Interviewer: The target is ydhR, a putative monooxygenase from Pseudonocardia, or possibly one domain of it.

Its sequence is: MAAMQTFVITFRLHDMTDDGYRALRDELAPAFAELPGLLATVWLADAATGTFGGVHLFTDTGAADAFAESRLFRTVVLCPHLADLRVQRFTVDETTTRRTQPGIRIVPTGAITLWPTAGTRSG

The starting binder is a nanobody: QVQLQESGGGLVQAGGSLRLSCAASGGIANLKVLAWFRQAPGKAREFAAGILVIINLPDYEDSVKGRFTISRDNAKNTMYLQMNSLKPEDTAVYYCAASHNFYSWLKGSDTPMKYWGKGTQVTVSS

Modelled complex:
């Protein structure tokens, strides 16, 4: 049975402006979107503490393993502008997660739909 | 259209050093990946070192780590490869390469680079 996995990656910026990080994020985002088995990425920001990151949801352990071994992951881990990098990986509690997504539907192809398409208007 | 020109090759004894230069011109805006490849006699061209431009992140083939250093001078649009502790096995034609495509970085040693220089010969005698 394949189990959904998530990575929670957080960091602070070093020797990089907020605009510089936005440019880096814009370069990385298409590469994340093309990852096999990626269902969703939620990009995080906390301007008060200068903390940023992402939550990356994968369809199964194989997809998560492939990401952890990818050059994209290596690029993130080795980036000199990401200080205090923390990488955590979790198995997703799928039952509870599905029950708490009234405005979001995650499909096997990695697409996310938000309300109203996630909340399907039925007649 | 990007043009790349290598220089700095030559003959050096084992244990010596050389510094290669790659001058870039033309449509060099938004180059994302810069790299050095090398081709030893009778062998396929292989990745030696590269740099992801946006974060100035270098990467090296294992056999050159600790001996080679890639760097850039943006003002001169020039990339460098400092090669120290050279070995006869480092004998090759060295090619400068570049890409506008971030995916060239993600592919690593299998990277399809778009722009190539003509190469510069490095010969390391024993």

Numbering is sequential along each chain, without an antibody scheme. What is the site like?

Designer: It is mostly helical, covering target residues from A23 to E34 and from R71 to L78, plus loop residues M16, C79, P80 and H81. All structures and binding changes here are predictions, not measurements.

Interviewer: The starting nanobody is the current lead. Its I54, in CDR2, rests on the target's A23 and L24. In CDR3, F102 touches target L28, while W105 hydrogen-bonds to T75 and, through its backbone, to R71. What do I54L, F102M and W105V do?

Designer: That design ranks worse, with no reliable pose. Valine cannot replace tryptophan's bulk or side-chain hydrogen bond, but any of the substitutions could be responsible.

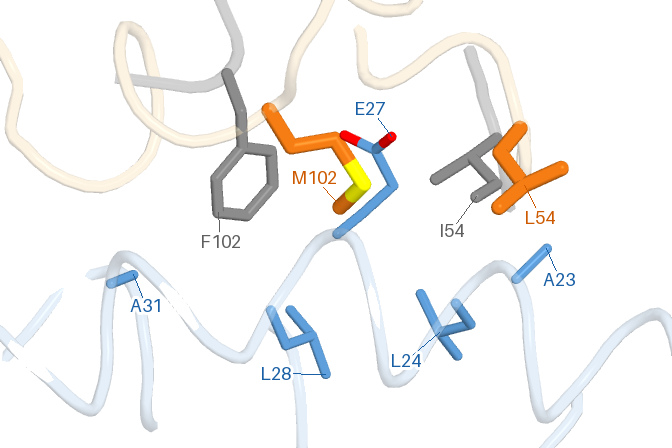
Binder substitutions F102M and I54L near target A23, L24, E27, L28 and A31, with old side chains gray, new ones orange and target residues blue. The close-ups each come from a single predicted structure, whose polar contacts are dashed; the text goes by what most predictions agree on, which may be fewer bonds.

Interviewer: Binder K32, in CDR1, forms a salt bridge with target E27. L57, in CDR2, lies against target T75 and L78, and L106, in CDR3, against A31 and L72. How about K32L, L57I and L106I?

Designer: Together they are expected to reduce affinity sharply, and the binder's placement becomes uncertain. Leucine cannot form that salt bridge, and isoleucine's earlier branching may fit poorly.

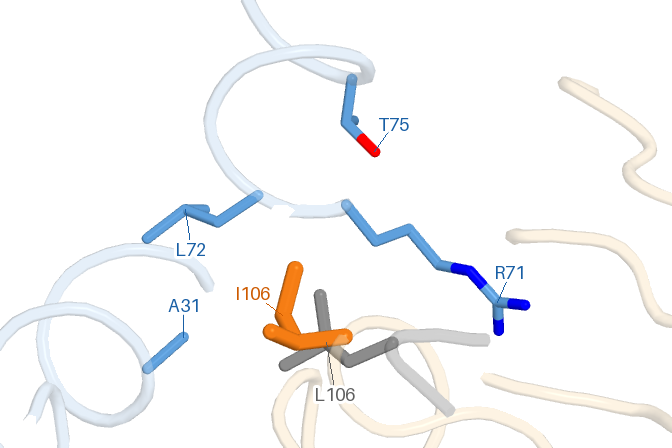
Binder L106I with target A31, R71, L72 and T75.

Interviewer: Next come I54L, Y103M and W105E. Besides the I54 and W105 contacts already described, Y103 in CDR3 touches target A31 and hydrogen-bonds to the backbone of P30.

Designer: This ranks worse, again without a dependable pose. Losing both aromatic side chains may cost packing and hydrogen bonds, though I54L could contribute.

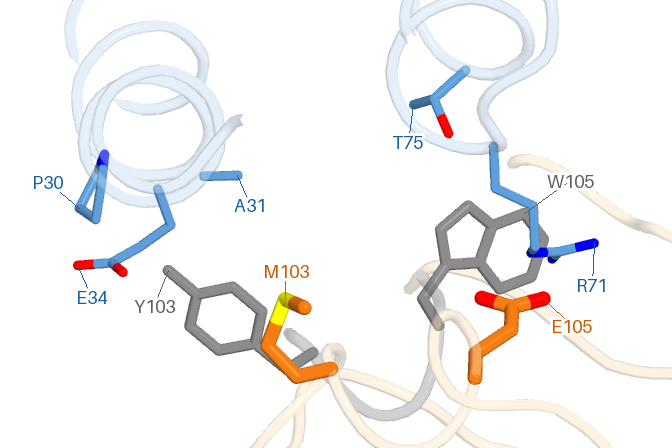
Binder Y103M and W105E, overlaid on the earlier pose, with target P30, A31, E34, R71 and T75.

Interviewer: What about Y103W alone, replacing that tyrosine beside target P30 and A31?

Designer: Expected affinity is essentially unchanged, so the current lead stays. Tryptophan touches target A31 and E34 but drops the hydrogen bond to P30, perhaps an even trade.

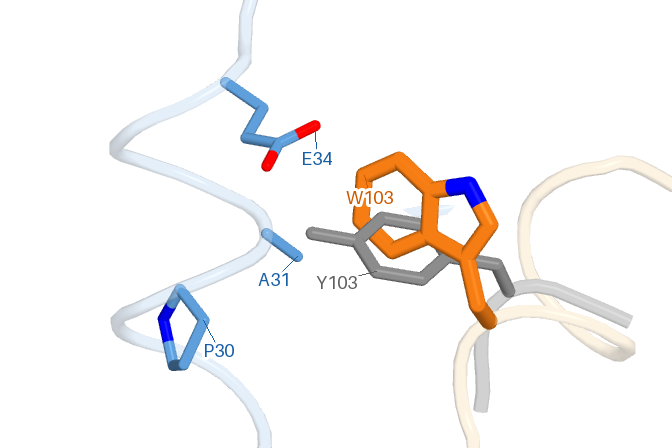
Binder Y103W with target P30, A31 and E34.

Interviewer: In CDR2, D59 forms salt bridges with target R71 and R74, near where L57 meets T75 and L78. What happens with L57Y and D59E?

Designer: The pair ranks worse and yields no trustworthy pose. Glutamate keeps the charge, so its extra length or tyrosine's bulk may be the problem.

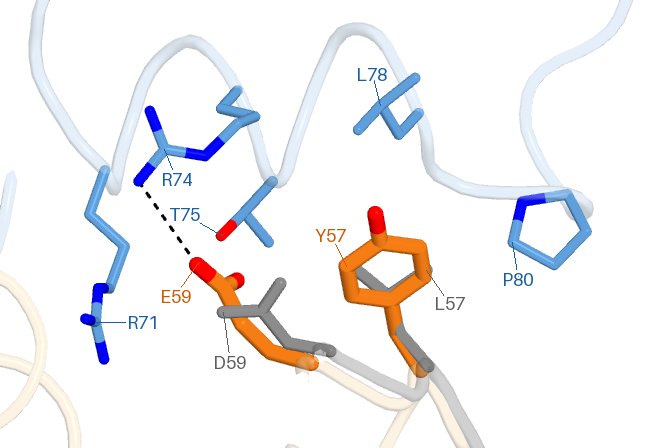
Binder D59E and L57Y with target R71, R74, T75, L78 and P80.

Interviewer: And L57E with D59L, at the same leucine contact and salt bridges?

Designer: They are expected to reduce affinity, and the pose is unresolved. Plausibly, a charge is unwelcome beside target L78, while leucine leaves the arginines without their acidic partner.

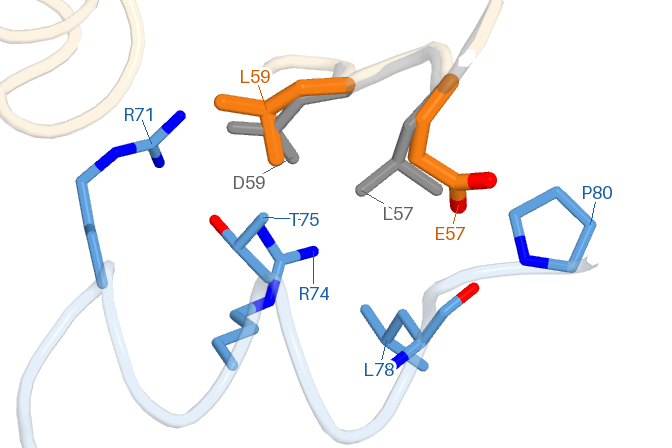
Binder L57E and D59L, overlaid on the earlier pose, with target R71, R74, T75, L78 and P80.

Interviewer: Back to the tyrosine contacting target P30 and A31. What does Y103Q do?

Designer: It is expected to enhance affinity, and this design becomes the current lead. Glutamine only grazes target E34, so the contacts don't explain the gain.

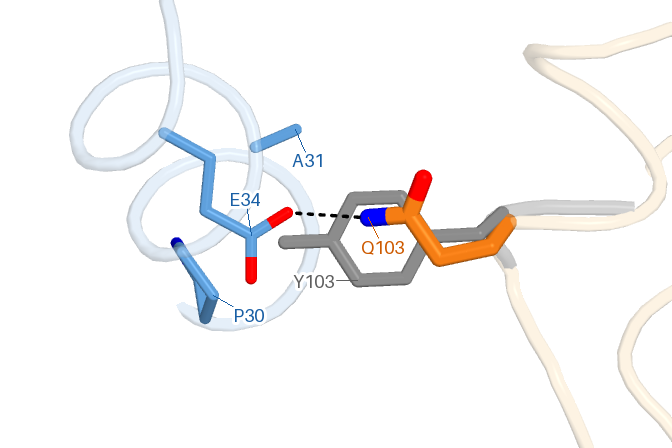
Binder Y103Q with target P30, A31 and E34.

Interviewer: On that background, take I54M and W105Y. The isoleucine touches target A23 and L24, and the tryptophan bonds to R71 and T75.

Designer: The design ranks better, and both substitutions carry forward. M54 keeps its predecessor's contacts and reaches target E27. Y105 loses the bond to T75, but retains the backbone bond to R71 and packs against that arginine. Elsewhere, binder F47 meets target R71, L52 meets T75, and Q103 meets P30. A flexible methionine and a smaller ring may let the binder settle closer, though their contributions can't be separated.

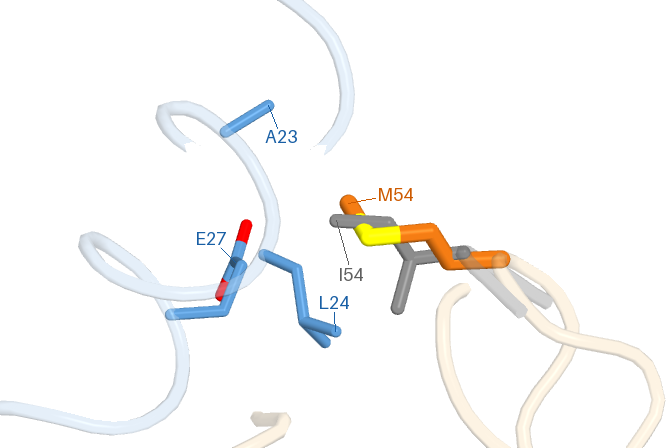
Binder I54M with target A23, L24 and E27.

Interviewer: In the current lead, Q103 packs against target P30 and A31, and hydrogen-bonds to E34 and the P30 backbone. What about Q103M?

Designer: It ranks far worse. Methionine preserves the packing but loses the hydrogen bonds, and binder L52 leaves target T75. Since the side chains are similar in size, this suggests that hydrogen bonding matters here.

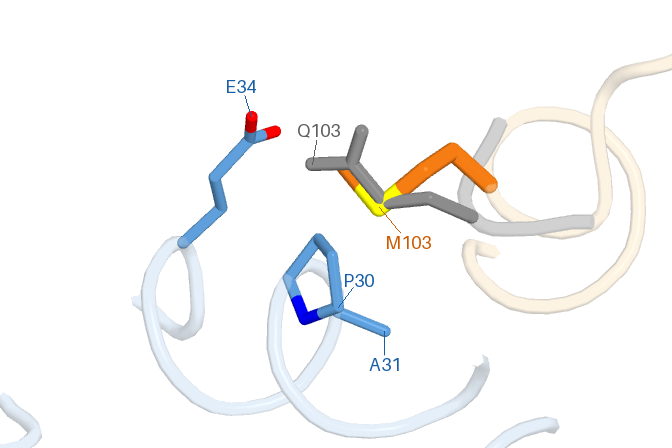
Binder Q103M with target P30, A31 and E34.

Interviewer: Y105 lies against target R71 and bonds to it through the backbone. How does Y105E fare?

Designer: It is expected to reduce affinity greatly, and no convincing pose emerges. An acid beside an arginine sounds attractive, but charge apparently cannot replace the ring's broad packing surface.

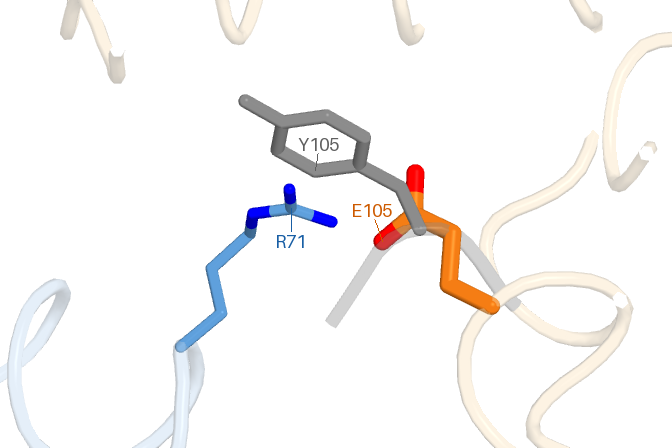
Binder Y105E, overlaid on the earlier pose, with target R71.

Interviewer: Now N101D, Y105F and S109K, all in CDR3. N101 has no stable target contact, Y105 holds target R71, and S109 just brushes it.

Designer: That combination ranks far worse. F105 scarcely reaches R71, while D101 and K109 make no lasting contact. Binder F47 and L52 lose their target contacts, and Q103 loses its bond to E34. Tyrosine's hydroxyl may help position the loop, but the new charges could also disturb it.

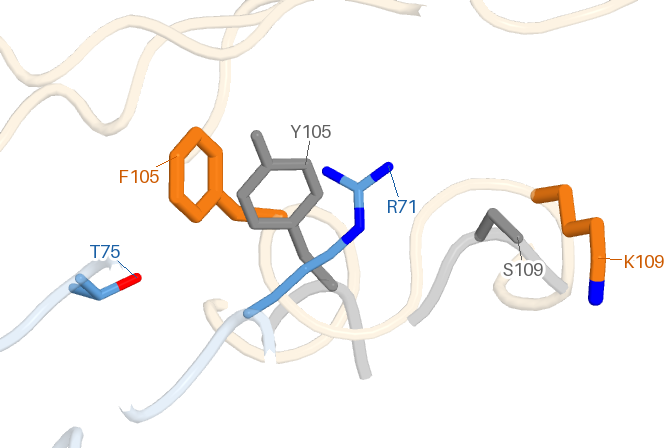
Binder Y105F and S109K with target R71 and T75.

Interviewer: What about F102M, L106F and S109K? In the current lead, F102 touches target E27, L106 touches A31, L72 and T75, and S109 grazes R71.

Designer: These are expected to enhance affinity, giving a new current lead. F106 keeps leucine's contacts and adds target L28 and R71, spanning both helical stretches. M102 stays on E27, and K109 has no steady partner. Binder M54 loses target E27, and Q103 loses A31. Fuller packing by F106 is a plausible explanation, though it isn't isolated here.

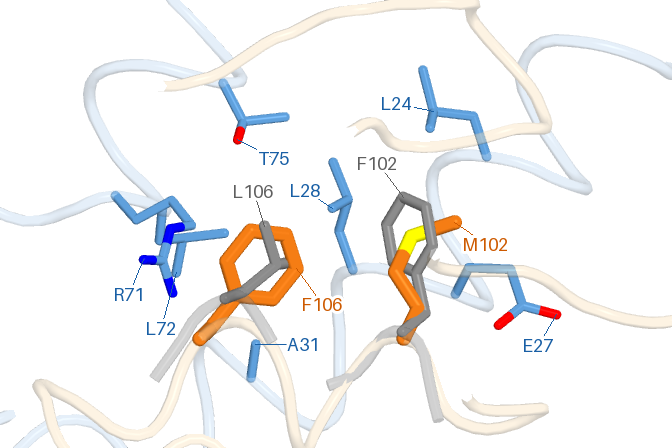
Binder L106F and F102M with target L24, E27, L28, A31, R71, L72 and T75.

Interviewer: P112, in CDR3, has no persistent target contact. What does P112D do?

Designer: It ranks about level, and the current lead stays. Aspartate finds no partner either, which may explain the indifference. Binder Q103 regains target A31, while L52 loses T75.

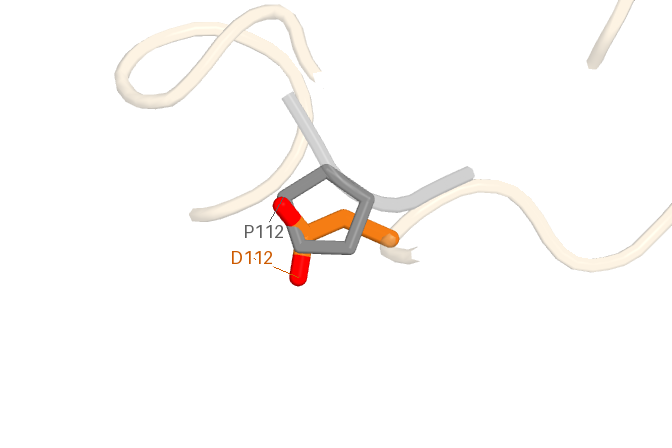
Binder P112D, with no target residue close enough to show.

Interviewer: P58 in CDR2 and K107 in CDR3 also lack steady target contacts. How about P58A with K107T?

Designer: The design ranks worse. Neither new residue engages the target, but binder D59 loses its salt bridge to R71, despite added packing from D59 on target R74, M54 on E27 and Q103 on A31. Proline may hold its neighbor D59 in place, though K107T could matter too.

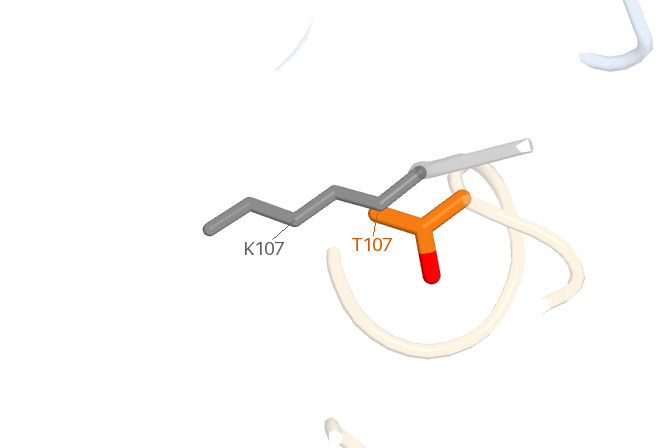
Binder K107T, with no target residue close enough to show.

Interviewer: F106 contacts target L28, A31, R71, L72 and T75. What happens with F106Q?

Designer: Expect it to reduce affinity. Glutamine still touches A31 and L72, and hydrogen-bonds to T75 and the L72 backbone, but gives up packing on L28, R71 and T75. This largely nonpolar patch seems to value a ring above extra hydrogen bonds.

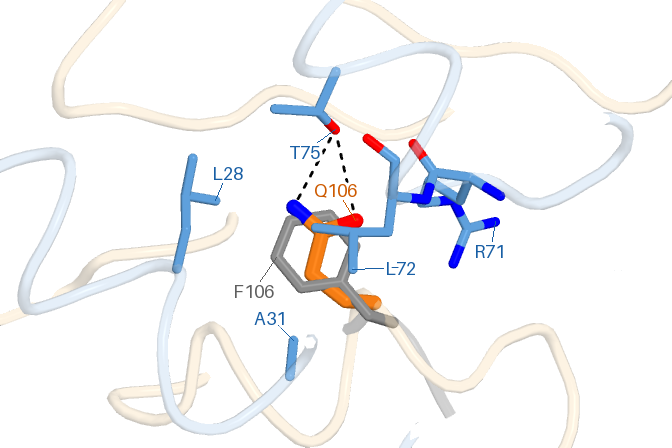
Binder F106Q with target L28, A31, R71, L72 and T75.

Interviewer: And L57F, where the leucine rests on target T75 and L78?

Designer: That ranks far worse. Phenylalanine touches the same residues, but binder K32 stops packing on target E27, and L52 on T75, while M54 gains E27 and Q103 gains A31. The ring may shift the binder's seating. With the earlier combinations, this suggests leucine's particular shape suits the spot.

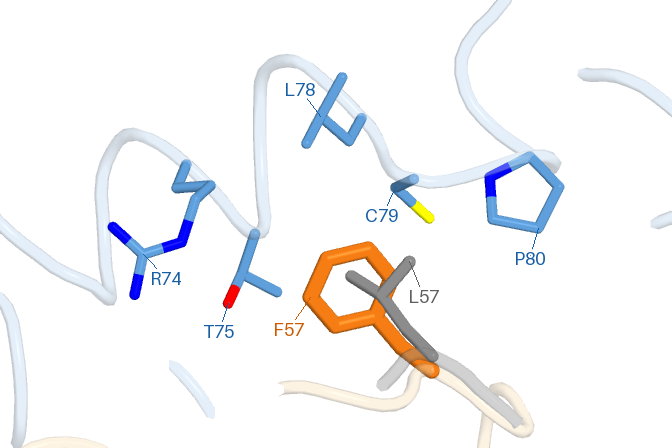
Binder L57F with target R74, T75, L78, C79 and P80.

Interviewer: Consider L31F in the binder's CDR1, with P112D and K114D in CDR3. None of the old residues contacts the target consistently.

Designer: Expected affinity is about the same, so these aren't kept. The new side chains also lack steady contacts, probably explaining the small effect. Binder Q103 again picks up target A31 as L52 loses T75.

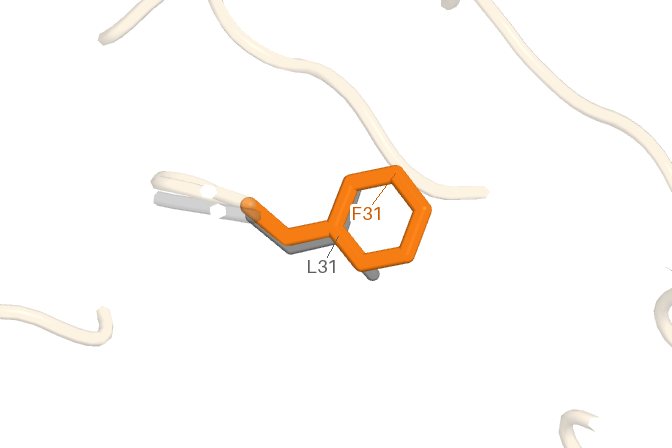
Binder L31F, with no target residue close enough to show.

Interviewer: Which design is best overall?

Designer: The one carrying I54M, F102M, Y103Q, W105Y, L106F and S109K. It ranks far better than the start, with moderate confidence in its predicted interface.

Its sequence is: QVQLQESGGGLVQAGGSLRLSCAASGGIANLKVLAWFRQAPGKAREFAAGILVMINLPDYEDSVKGRFTISRDNAKNTMYLQMNSLKPEDTAVYYCAASHNMQSYFKGKDTPMKYWGKGTQVTVSS

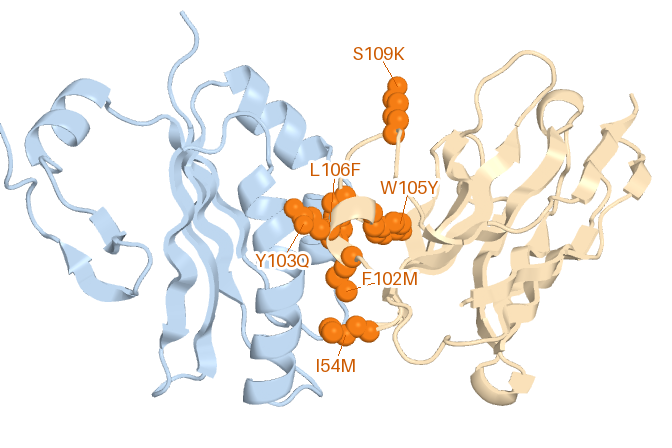
The final complex, with the target pale blue, the binder pale orange and side chains that differ from the start as orange spheres.

Interviewer: So what does this target want from a binder?

Designer: The predictions favor hydrophobic packing on the helices, with polar partners alongside. In CDR3, they favor phenylalanine at 106 between target L28 and L72, tyrosine at 105 against R71, and glutamine at 103 beside P30 and E34, although its hydrogen bonds vary between models.

In CDR2, the favored design places M54 and I55 on target L24, with I55 also reaching C79 and H81, and L57 on T75 and L78. It keeps salt bridges from binder K32 to target E27 and from D59 to R71 and R74, though neither position is varied alone. Binder F47 and T111 also contact target R71, L52 touches T75, and M102 touches E27.

The predictions argue against a ring at 57, methionine at 103, an acid at 105 and glutamine at 106. Substitutions away from the interface offer no clear predicted gain, and those beside contact residues deserve caution.